User: An arginine ends this target's chain, offering a positive side chain at the very tip of the sequence. How does the starting antibody Fv meet it and the surface around it?

The target, a recombinase family protein from Francisella noatunensis: MSQRIGYIRVSSKNQNLDRQLEVMQKYNVEKLFQEKISARDTNREQLKELLKYTREKDVVYVESYSRLARSTADLLSLLDQFNKKGFGLCIR

The starting design: VH: QVQLVQSGAEVKKPGSSVKVSCKASGYSISDYELHWVRQAPGQGLEWIGWIDVDIGSTEYNEKFKGKATITADESTNTAYMELSSLRSEDTAVYYCARTDDFFGFAYWGQGTLVTVSS VL: DIQMTQSPSTLSASVGDRVTITCRSSQSNKFPRVEILEEWYQQKPGKAPKLLIYKASNLYSGVPARFSGSGSGTEFTLTISSLQPDDFATYYCFQEDVLSITFGQGTKVEVK

The two are predicted to dock like this:
């Protein structure tokens, strides 16, 4: 049975967090991974945990591509992993 | 009430630059991506780029890299797009547009006509 | 990267006609489990575009039920089941994938 998994990445300000939580509720997300960025965003512990948790046919929900990666190269590498593991991805 | 209000029309000479503003009200510009789209007279829509103010990221259509610079000022809740080295083919209406949750560009500015002529 | 080609470029129609506009993308989805966003916009002269259809087939709030969207892969359609006077406008398809955001070239629907 596929699971709906959310990934949220926001600054420390929290304004965007409330909106992303509302979107996740509308999608009936069952498991949520949340990260906050620092002045330099080099730590992706919750994304790593999401990748360990997610199973084939699970669907990951994010607001936009910019929440997953800061560069096209990083995004393409991540999507290769999604494809190899059979993860779905829904944007907004 | 979400609203995007753009700066007024500009007439510019070739080789100069222009900075168009897009003031947001009814939400914080750090909450949603903000995009810029242009439309030359009698032509279709052309995407320029976006800014995600929350994480400090921008992306540009390859055509506009080195041409357009998108910035924002959270304290005034205003986004900006600067076009450099203006040429006559840059004459267009420039729109800012915001995405909305599960939807596409639900909110658009009124457009800013930039005319480049000598 | 991706080119979106609409067909036809101009369409003459009468009130009450069924109107179909087709949009084709130049490339198939490289990541079949990753959603590609497909949208339709309406624009009237001197005005900003308005969102009609999001995620290929969903009506945006306030859009009349006579509008519908369908399609998958590289081909998408917008249908107006019974054209109304307010529907004479230019229509744009839109695609957002991991690499690019692209509008189609537009389809002008005008009075026959």
């Amino acid at each position: 049975m596929s699971q709906r998994i959310g990934y949220i990445r926001v600054s420390s300000k929290n304004q965007n967090l409330d909106r992303q939580l509302e979107v996740m509720q509308k999608y009936n997300v069952e498991k949520l991974f949340q990260e906050k960025i620092s002045a330099r965003d080099t730590n992706r512990e919750q994304l790593k945990e999401l990748l360990k948790y997610t199973r084939e046919k699970d669907v990951v929900y994010v607001e936009s591509y910019s929440r997953l990666a800061r560069s096209t190269a990083d995004l393409l590498s991540l999507l290769d992993q999604f494809n190899k593991k059979g993860f779905g991805l829904c944007i907004r | 009430q979400v609203q995007l209000v753009q700066s007024g029309a500009e007439v510019k000479k070739p080789g100069s630059s222009v900075k168009v503003s897009c003031k947001a009200s009814g939400y914080s510009i750090s909450d949603y991506e903000l995009h810029w789209v242009r439309q030359a007279p009698g032509q279709g829509l052309e995407w320029i780029g976006w800014i995600d103010v929350d994480i400090g990221s921008t992306e540009y259509n390859e055509k506009f890299k080195g041409k357009a610079t998108i910035t924002a000022d959270e304290s005034t809740n205003t986004a900006y797009m600067e076009l450099s080295s203006l040429r006559s083919e840059d004459t267009a209406v420039y729109y800012c547009a915001r995405t909305d949750d599960f939807f596409g560009f639900a909110y658009w500015g009124q457009g800013t006509l930039v005319t480049v002529s000598s | 990267d991706i080119q979106m080609t609409q067909s036809p470029s101009t369409l003459s129609a009468s009130v009450g006609d069924r109107v179909t506009i087709t949009c084709r993308s130049s490339q198939s989805n490289k990541f079949p489990r990753v959603e590609i966003l497909e949208e339709w916009y309406q624009q009237k002269p001197g005005k900003a575009p308005k969102l009609l259809i999001y995620k290929a087939s969903n009506l945006y709030s306030g859009v009349p039920a006579r509008f519908s969207g369908s399609g998958s892969g590289t081909e998408f359609t917008l249908t107006i089941s019974s054209l109304q006077p307010d529907d004479f406008a230019t229509y744009y398809c839109f695609q957002e994938d991991v690499l690019s955001i692209t509008f189609g070239q537009g389809t002008k629907v005008e009075v026959k």

Model: The structures and binding effects here all come from a model, with nothing measured in an assay. Numbering is sequential along each chain, not an antibody scheme. Binder residues carry VH or VL, and unlabelled residues are the target's.

That arginine, R92, forms salt bridges with VL E39 and VL E96. CDR-L1 pairs backbone to backbone with the preceding strand at L89. CDR-H3 lies against the helix bearing R19 and V23, while CDR-H2 reaches S11, S66 and R67. This is our first working design, the one that edits are made on and compared with.

User: What happens with VH D to F at position 52 and VL E to Q at position 39?

Model: Predicted binding is far weaker. VH D52 in CDR-H2 hydrogen-bonds to S66 and pairs with R67, while VL E39 pairs with R92. Both edits remove a negative charge facing an arginine, a plausible cost, but the new design has no reliable pose and their effects cannot be separated.

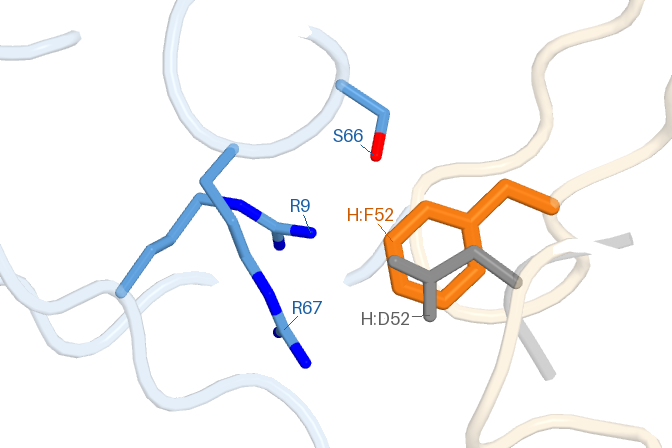
VH D to F at position 52 beside R9, S66 and R67, with the old side chain gray, the new one orange and target residues blue. Only one of the repeated predictions is pictured each time, with dashes for its possible hydrogen bonds; the text follows the consensus of the predictions, so the two can differ.

User: And VH I to Y at position 55 with VH F to P at position 102?

Model: This design is predicted to bind more weakly, and its placement is uncertain. VH I55 ordinarily rests against I37 and S66, and VH F102 in CDR-H3 against V23, K26 and Y27. Tyrosine may crowd the first site, or proline may distort the loop while removing its ring contact.

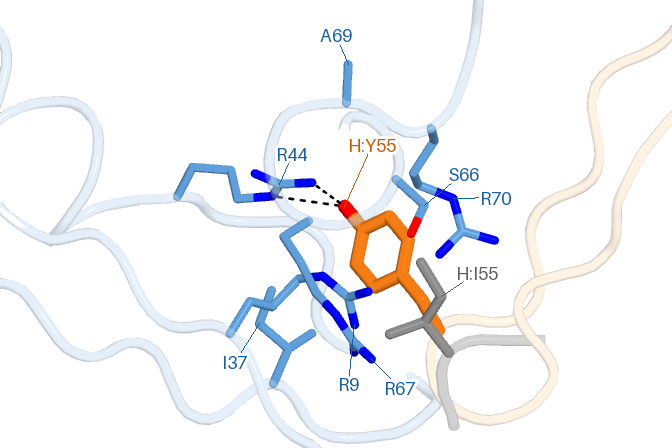
VH I to Y at position 55 near I37, S66, R67 and R70.

User: What about VL K to N at position 55?

Model: Predicted binding becomes much weaker. From CDR-L2, VL K55 hydrogen-bonds to Y27 and the backbone of R92. Asparagine is shorter and uncharged, so it probably cannot bridge them, though there is no dependable structure to check.

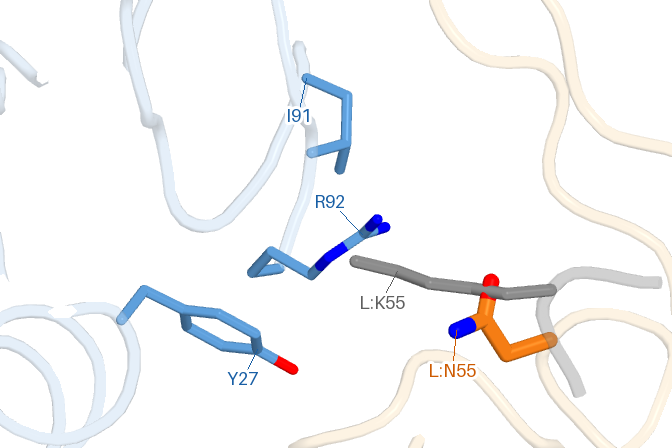
VL K to N at position 55 with Y27, I91 and R92.

User: How about VH E to L at position 33 and VL E to N at position 35?

Model: Predicted binding is stronger, and both edits enter the working design. VH L33 in CDR-H1 only grazes S64 and S66, losing glutamate's hydrogen bonds. VL N35 keeps the strand contacts with L89, C90 and I91 but loses a backbone bond to Y65. Nearby, VL R33 gains a hydrogen bond to N83. A compact neutral residue may suit the strand, but neither edit is isolated.

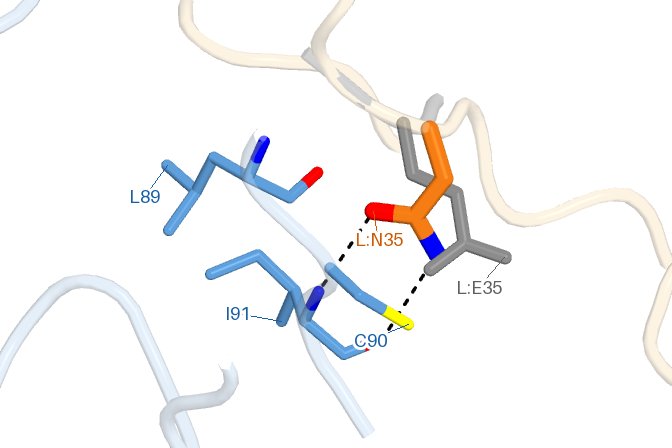
VL E to N at position 35 alongside L89, C90 and I91.

User: What does VH F to Y at position 102 do?

Model: It makes predicted binding far weaker. The phenylalanine ring lies against V23, K26 and Y27, and tyrosine adds only a hydroxyl. That group may lack room or a partner, but the model cannot place this design firmly enough to tell.

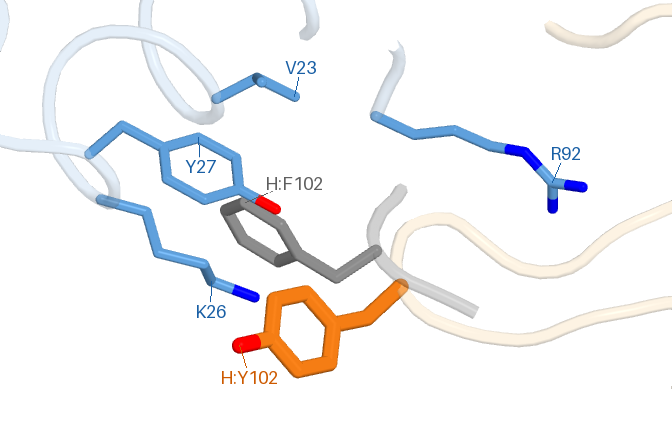
VH F to Y at position 102 among V23, K26, Y27 and R92.

User: And VH L to E at position 33, VH I to V at position 55 and VL D to Y at position 97?

Model: Predicted binding is far stronger, so this becomes the working design. The restored VH E33 again hydrogen-bonds to S64 and S66, whose hydroxyls suit a carboxylate. VH V55 keeps isoleucine's current contacts with I37 and R67, though not R9. VL Y97 in CDR-L3 merely brushes Y65, as aspartate does, while VL L99 gains packing against T72 and L75. Any of these edits could contribute.

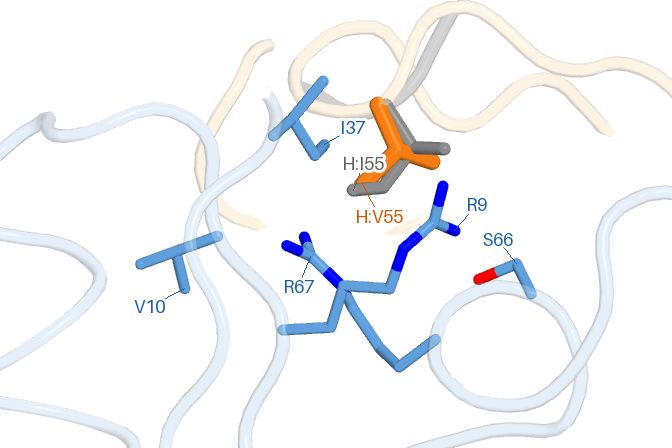
VH I to V at position 55 near R9, I37 and R67.

User: What about VH E to D at position 33, VL L to A at position 37 and VL Y to S at position 97?

Model: The model predicts much weaker binding, with no trustworthy arrangement. Each side chain shrinks. Aspartate may fall short of S64 and S66, and alanine would offer R92 less surface than VL L37. VL Y97 has little contact with Y65 to lose.

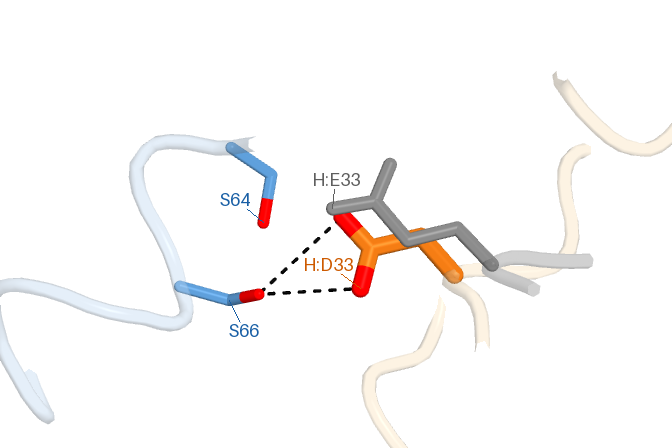
VH E to D at position 33 with S64 and S66.

User: How do VL L to Q at position 37 and VL K to F at position 55 fare?

Model: Predicted binding is weaker. VL Q37 still lies against R92, but VL F55 trades lysine's hydrogen bonds to Y27 and R92 for packing against C90. Together with the asparagine result, this suggests that lysine's long, charged side chain matters.

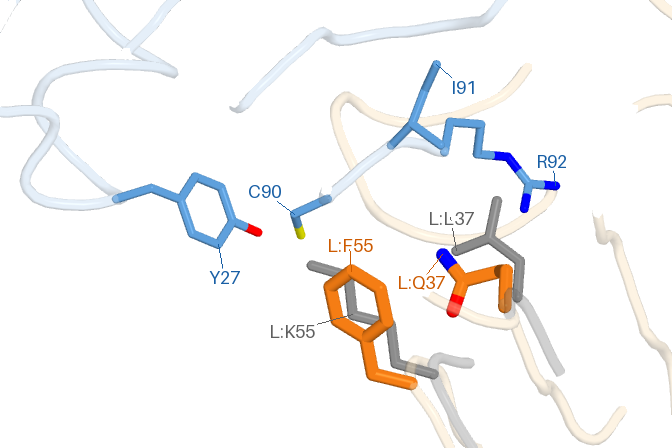
VL K to F at position 55 and VL L to Q at position 37 around Y27, C90 and R92.

User: And VH D to Y at position 100 with VL F to L at position 31?

Model: Binding is expected to be far weaker, and the pose is unresolved. VH D100 hardly reaches R92, whereas VL F31 in CDR-L1 covers L79 and N83 on a helix. Leucine may cover that patch less well, though tyrosine could also disturb CDR-H3.

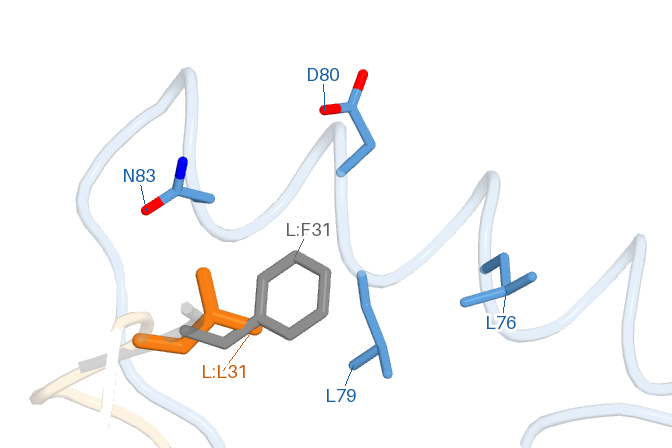
VL F to L at position 31 facing L76, L79, D80 and N83.

User: What follows from VH V to I at position 55 and VL N to S at position 35?

Model: Weaker predicted binding follows. VH I55 touches S66 in place of I37 and R67. VL S35 retains L89 and C90 but loses the hydrogen bond to the I91 backbone, perhaps because serine is shorter than asparagine or glutamate. VL R33 also lets go of N83.

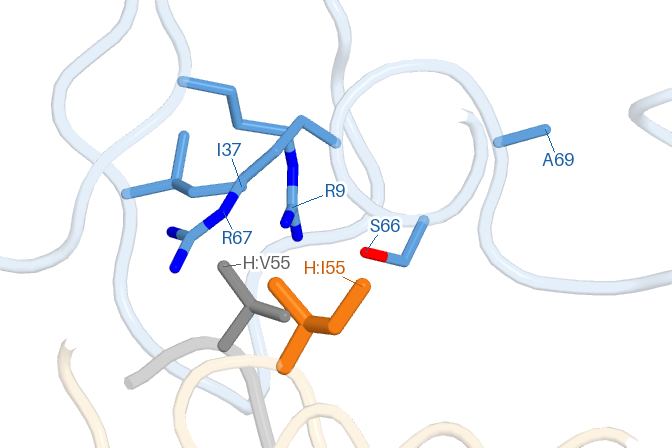
VH V to I at position 55 beside I37, S66 and R67.

User: What about VH V to T at position 55, VL R to D at position 33 and VL L to I at position 37?

Model: This design has far weaker predicted binding. VL D33 keeps the backbone pairing with L89 but loses arginine's bonds to N83 and packing against G86 and F87. The more polar VH T55 gives up I37 and R67. VL I37 keeps R92 and adds I91, so the other edits look likelier causes.

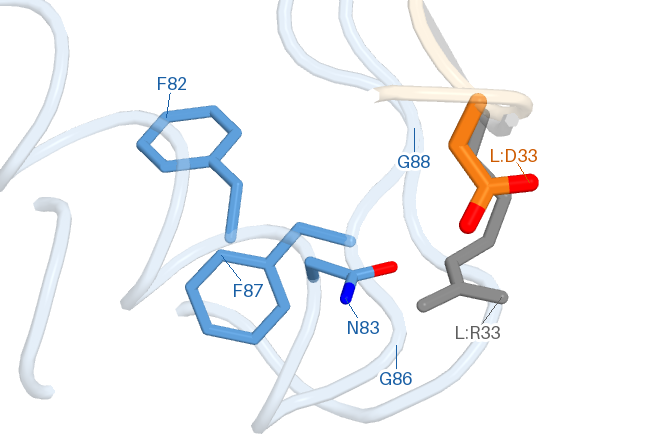
VL R to D at position 33 near N83, G86 and F87.

User: And VL F to D at position 31?

Model: Predicted binding is much weaker, with no settled pose. A small charged group replaces the ring lying on L79 and N83. This edit stands alone, strengthening the inference that the helix favors a broad nonpolar partner.

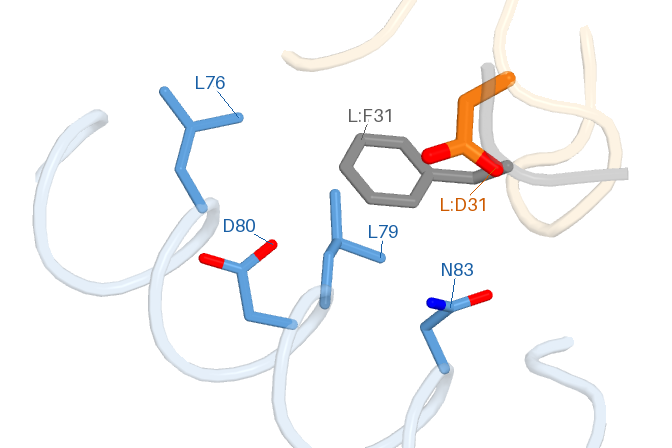
VL F to D at position 31 with L76, L79, D80 and N83.

User: How about VH F to S at position 103 and VL E to P at position 39?

Model: Modelled binding is far weaker. VH S103 still bonds to R92 through its backbone. VL E39 only skims R92 in the working design, and proline makes no lasting contact. Elsewhere VH E33 gains a salt bridge to R92 and loses S66. The direct contacts explain little, and the edits may instead disrupt support for the loops.

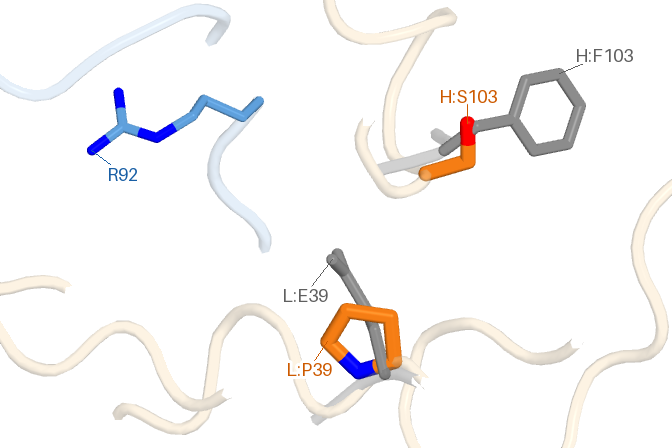
VH F to S at position 103 and VL E to P at position 39 near R92, with the old binder laid onto the new pose.

User: What happens with VL V to A at position 34 and VL Y to R at position 97?

Model: Predicted binding is far weaker here too. VL A34 still meets L89, and VL R97 stays at the fringe of Y65, so the edited residues' contacts do not explain it. Their neighbors shift, with VL F31 losing N83 and VL V98 losing its backbone bond to Y65.

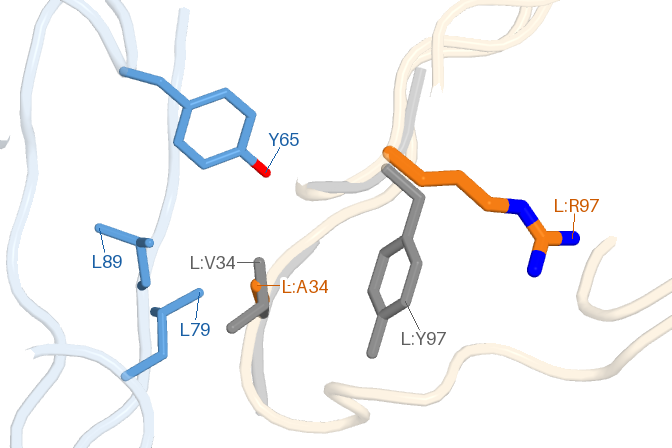
VL V to A at position 34 and VL Y to R at position 97 with Y65, L79 and L89.

User: And VH S to A at position 30?

Model: Predicted binding is essentially unchanged, and the working design keeps serine. VH S30 in CDR-H1 hydrogen-bonds to K13 and, through its backbone, N16. Alanine only grazes them, suggesting those bonds add little.

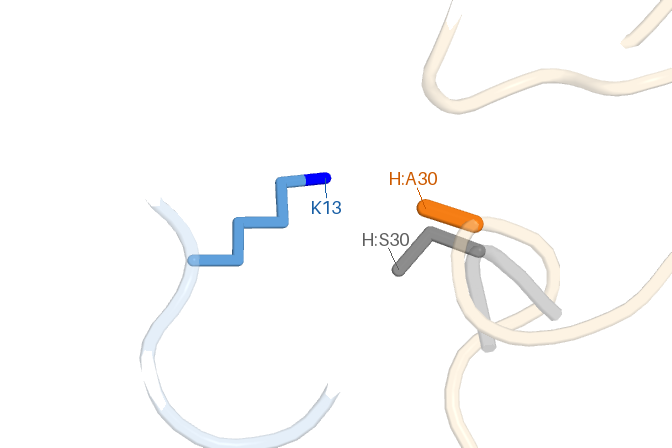
VH S to A at position 30 beside K13.

User: What about VH D to Q at position 52, VH F to W at position 102 and VL L to W at position 99?

Model: Predicted binding stays about level, so none is carried forward. VH Q52 keeps the S66 hydrogen bond without the R67 salt bridge. VH W102 holds V23 but exchanges K26 and Y27 for E63. VL W99 keeps T72 and L75, leaves L76, and spreads onto Y65, S66, A69 and S71. Gains and losses may cancel.

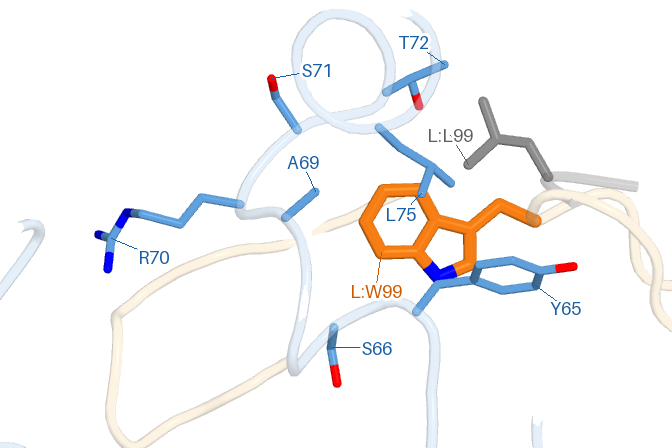
VL L to W at position 99 among Y65, S66, A69, T72 and L75.

User: What does VH D to F at position 54 do?

Model: It gives stronger predicted binding and joins the working design. VH D54 in CDR-H2 hydrogen-bonds to S11 and N16 and forms a salt bridge with R67. Phenylalanine instead nestles among R9, V10, S11, Q15, N16, I37 and R67, while VH D31 gains a bond to N16. Even polar side chains offer carbon surfaces, and covering them apparently outweighs the lost bonds.

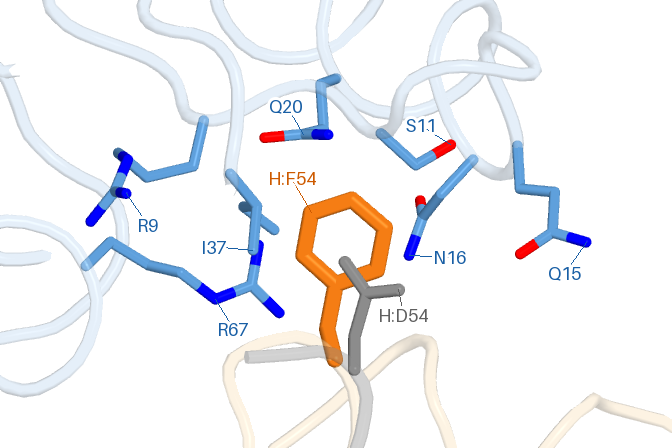
VH D to F at position 54 amid R9, S11, Q15, N16, I37 and R67.

User: Which design is best overall, and what does this target want?

Model: The best is the current working design: VH: QVQLVQSGAEVKKPGSSVKVSCKASGYSISDYELHWVRQAPGQGLEWIGWIDVFVGSTEYNEKFKGKATITADESTNTAYMELSSLRSEDTAVYYCARTDDFFGFAYWGQGTLVTVSS VL: DIQMTQSPSTLSASVGDRVTITCRSSQSNKFPRVNILEEWYQQKPGKAPKLLIYKASNLYSGVPARFSGSGSGTEFTLTISSLQPDDFATYYCFQEYVLSITFGQGTKVEVK

Its predicted binding is far stronger than the start's, and its interface is modelled with confidence. It carries VH D to F at position 54, VH I to V at position 55, VL E to N at position 35 and VL D to Y at position 97. Only the first is assessed alone.

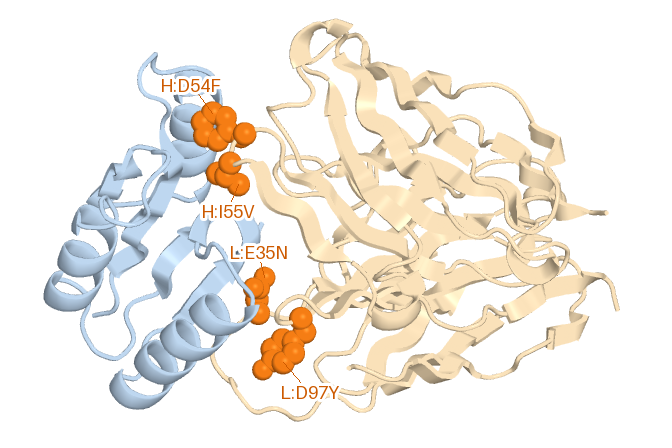
The whole final complex, with the target pale blue, the binder pale orange and side chains that differ from the start as orange spheres.

The clearest predictions favor phenylalanine at VH 54 by I37 and R67, at VH 102 by K26 and Y27, and at VL 31 by L79 and N83, plus lysine at VL 55 reaching the R92 backbone. Combined edits more tentatively favor glutamate at VH 33 for S64 and S66, compact nonpolar valine at VH 55, and VL R33, VL V34 and VL N35 along the terminal strand. VL L37 and VL E96 supply packing and opposite charge for R92.

The predictions argue against aspartate at VL 31, asparagine at VL 55 and tyrosine at VH 102, although tryptophan there is tolerated alongside other edits. Designs that introduce proline or further shorten the side chains along the strand also fare poorly, while VH 30 accepts alanine with little predicted change.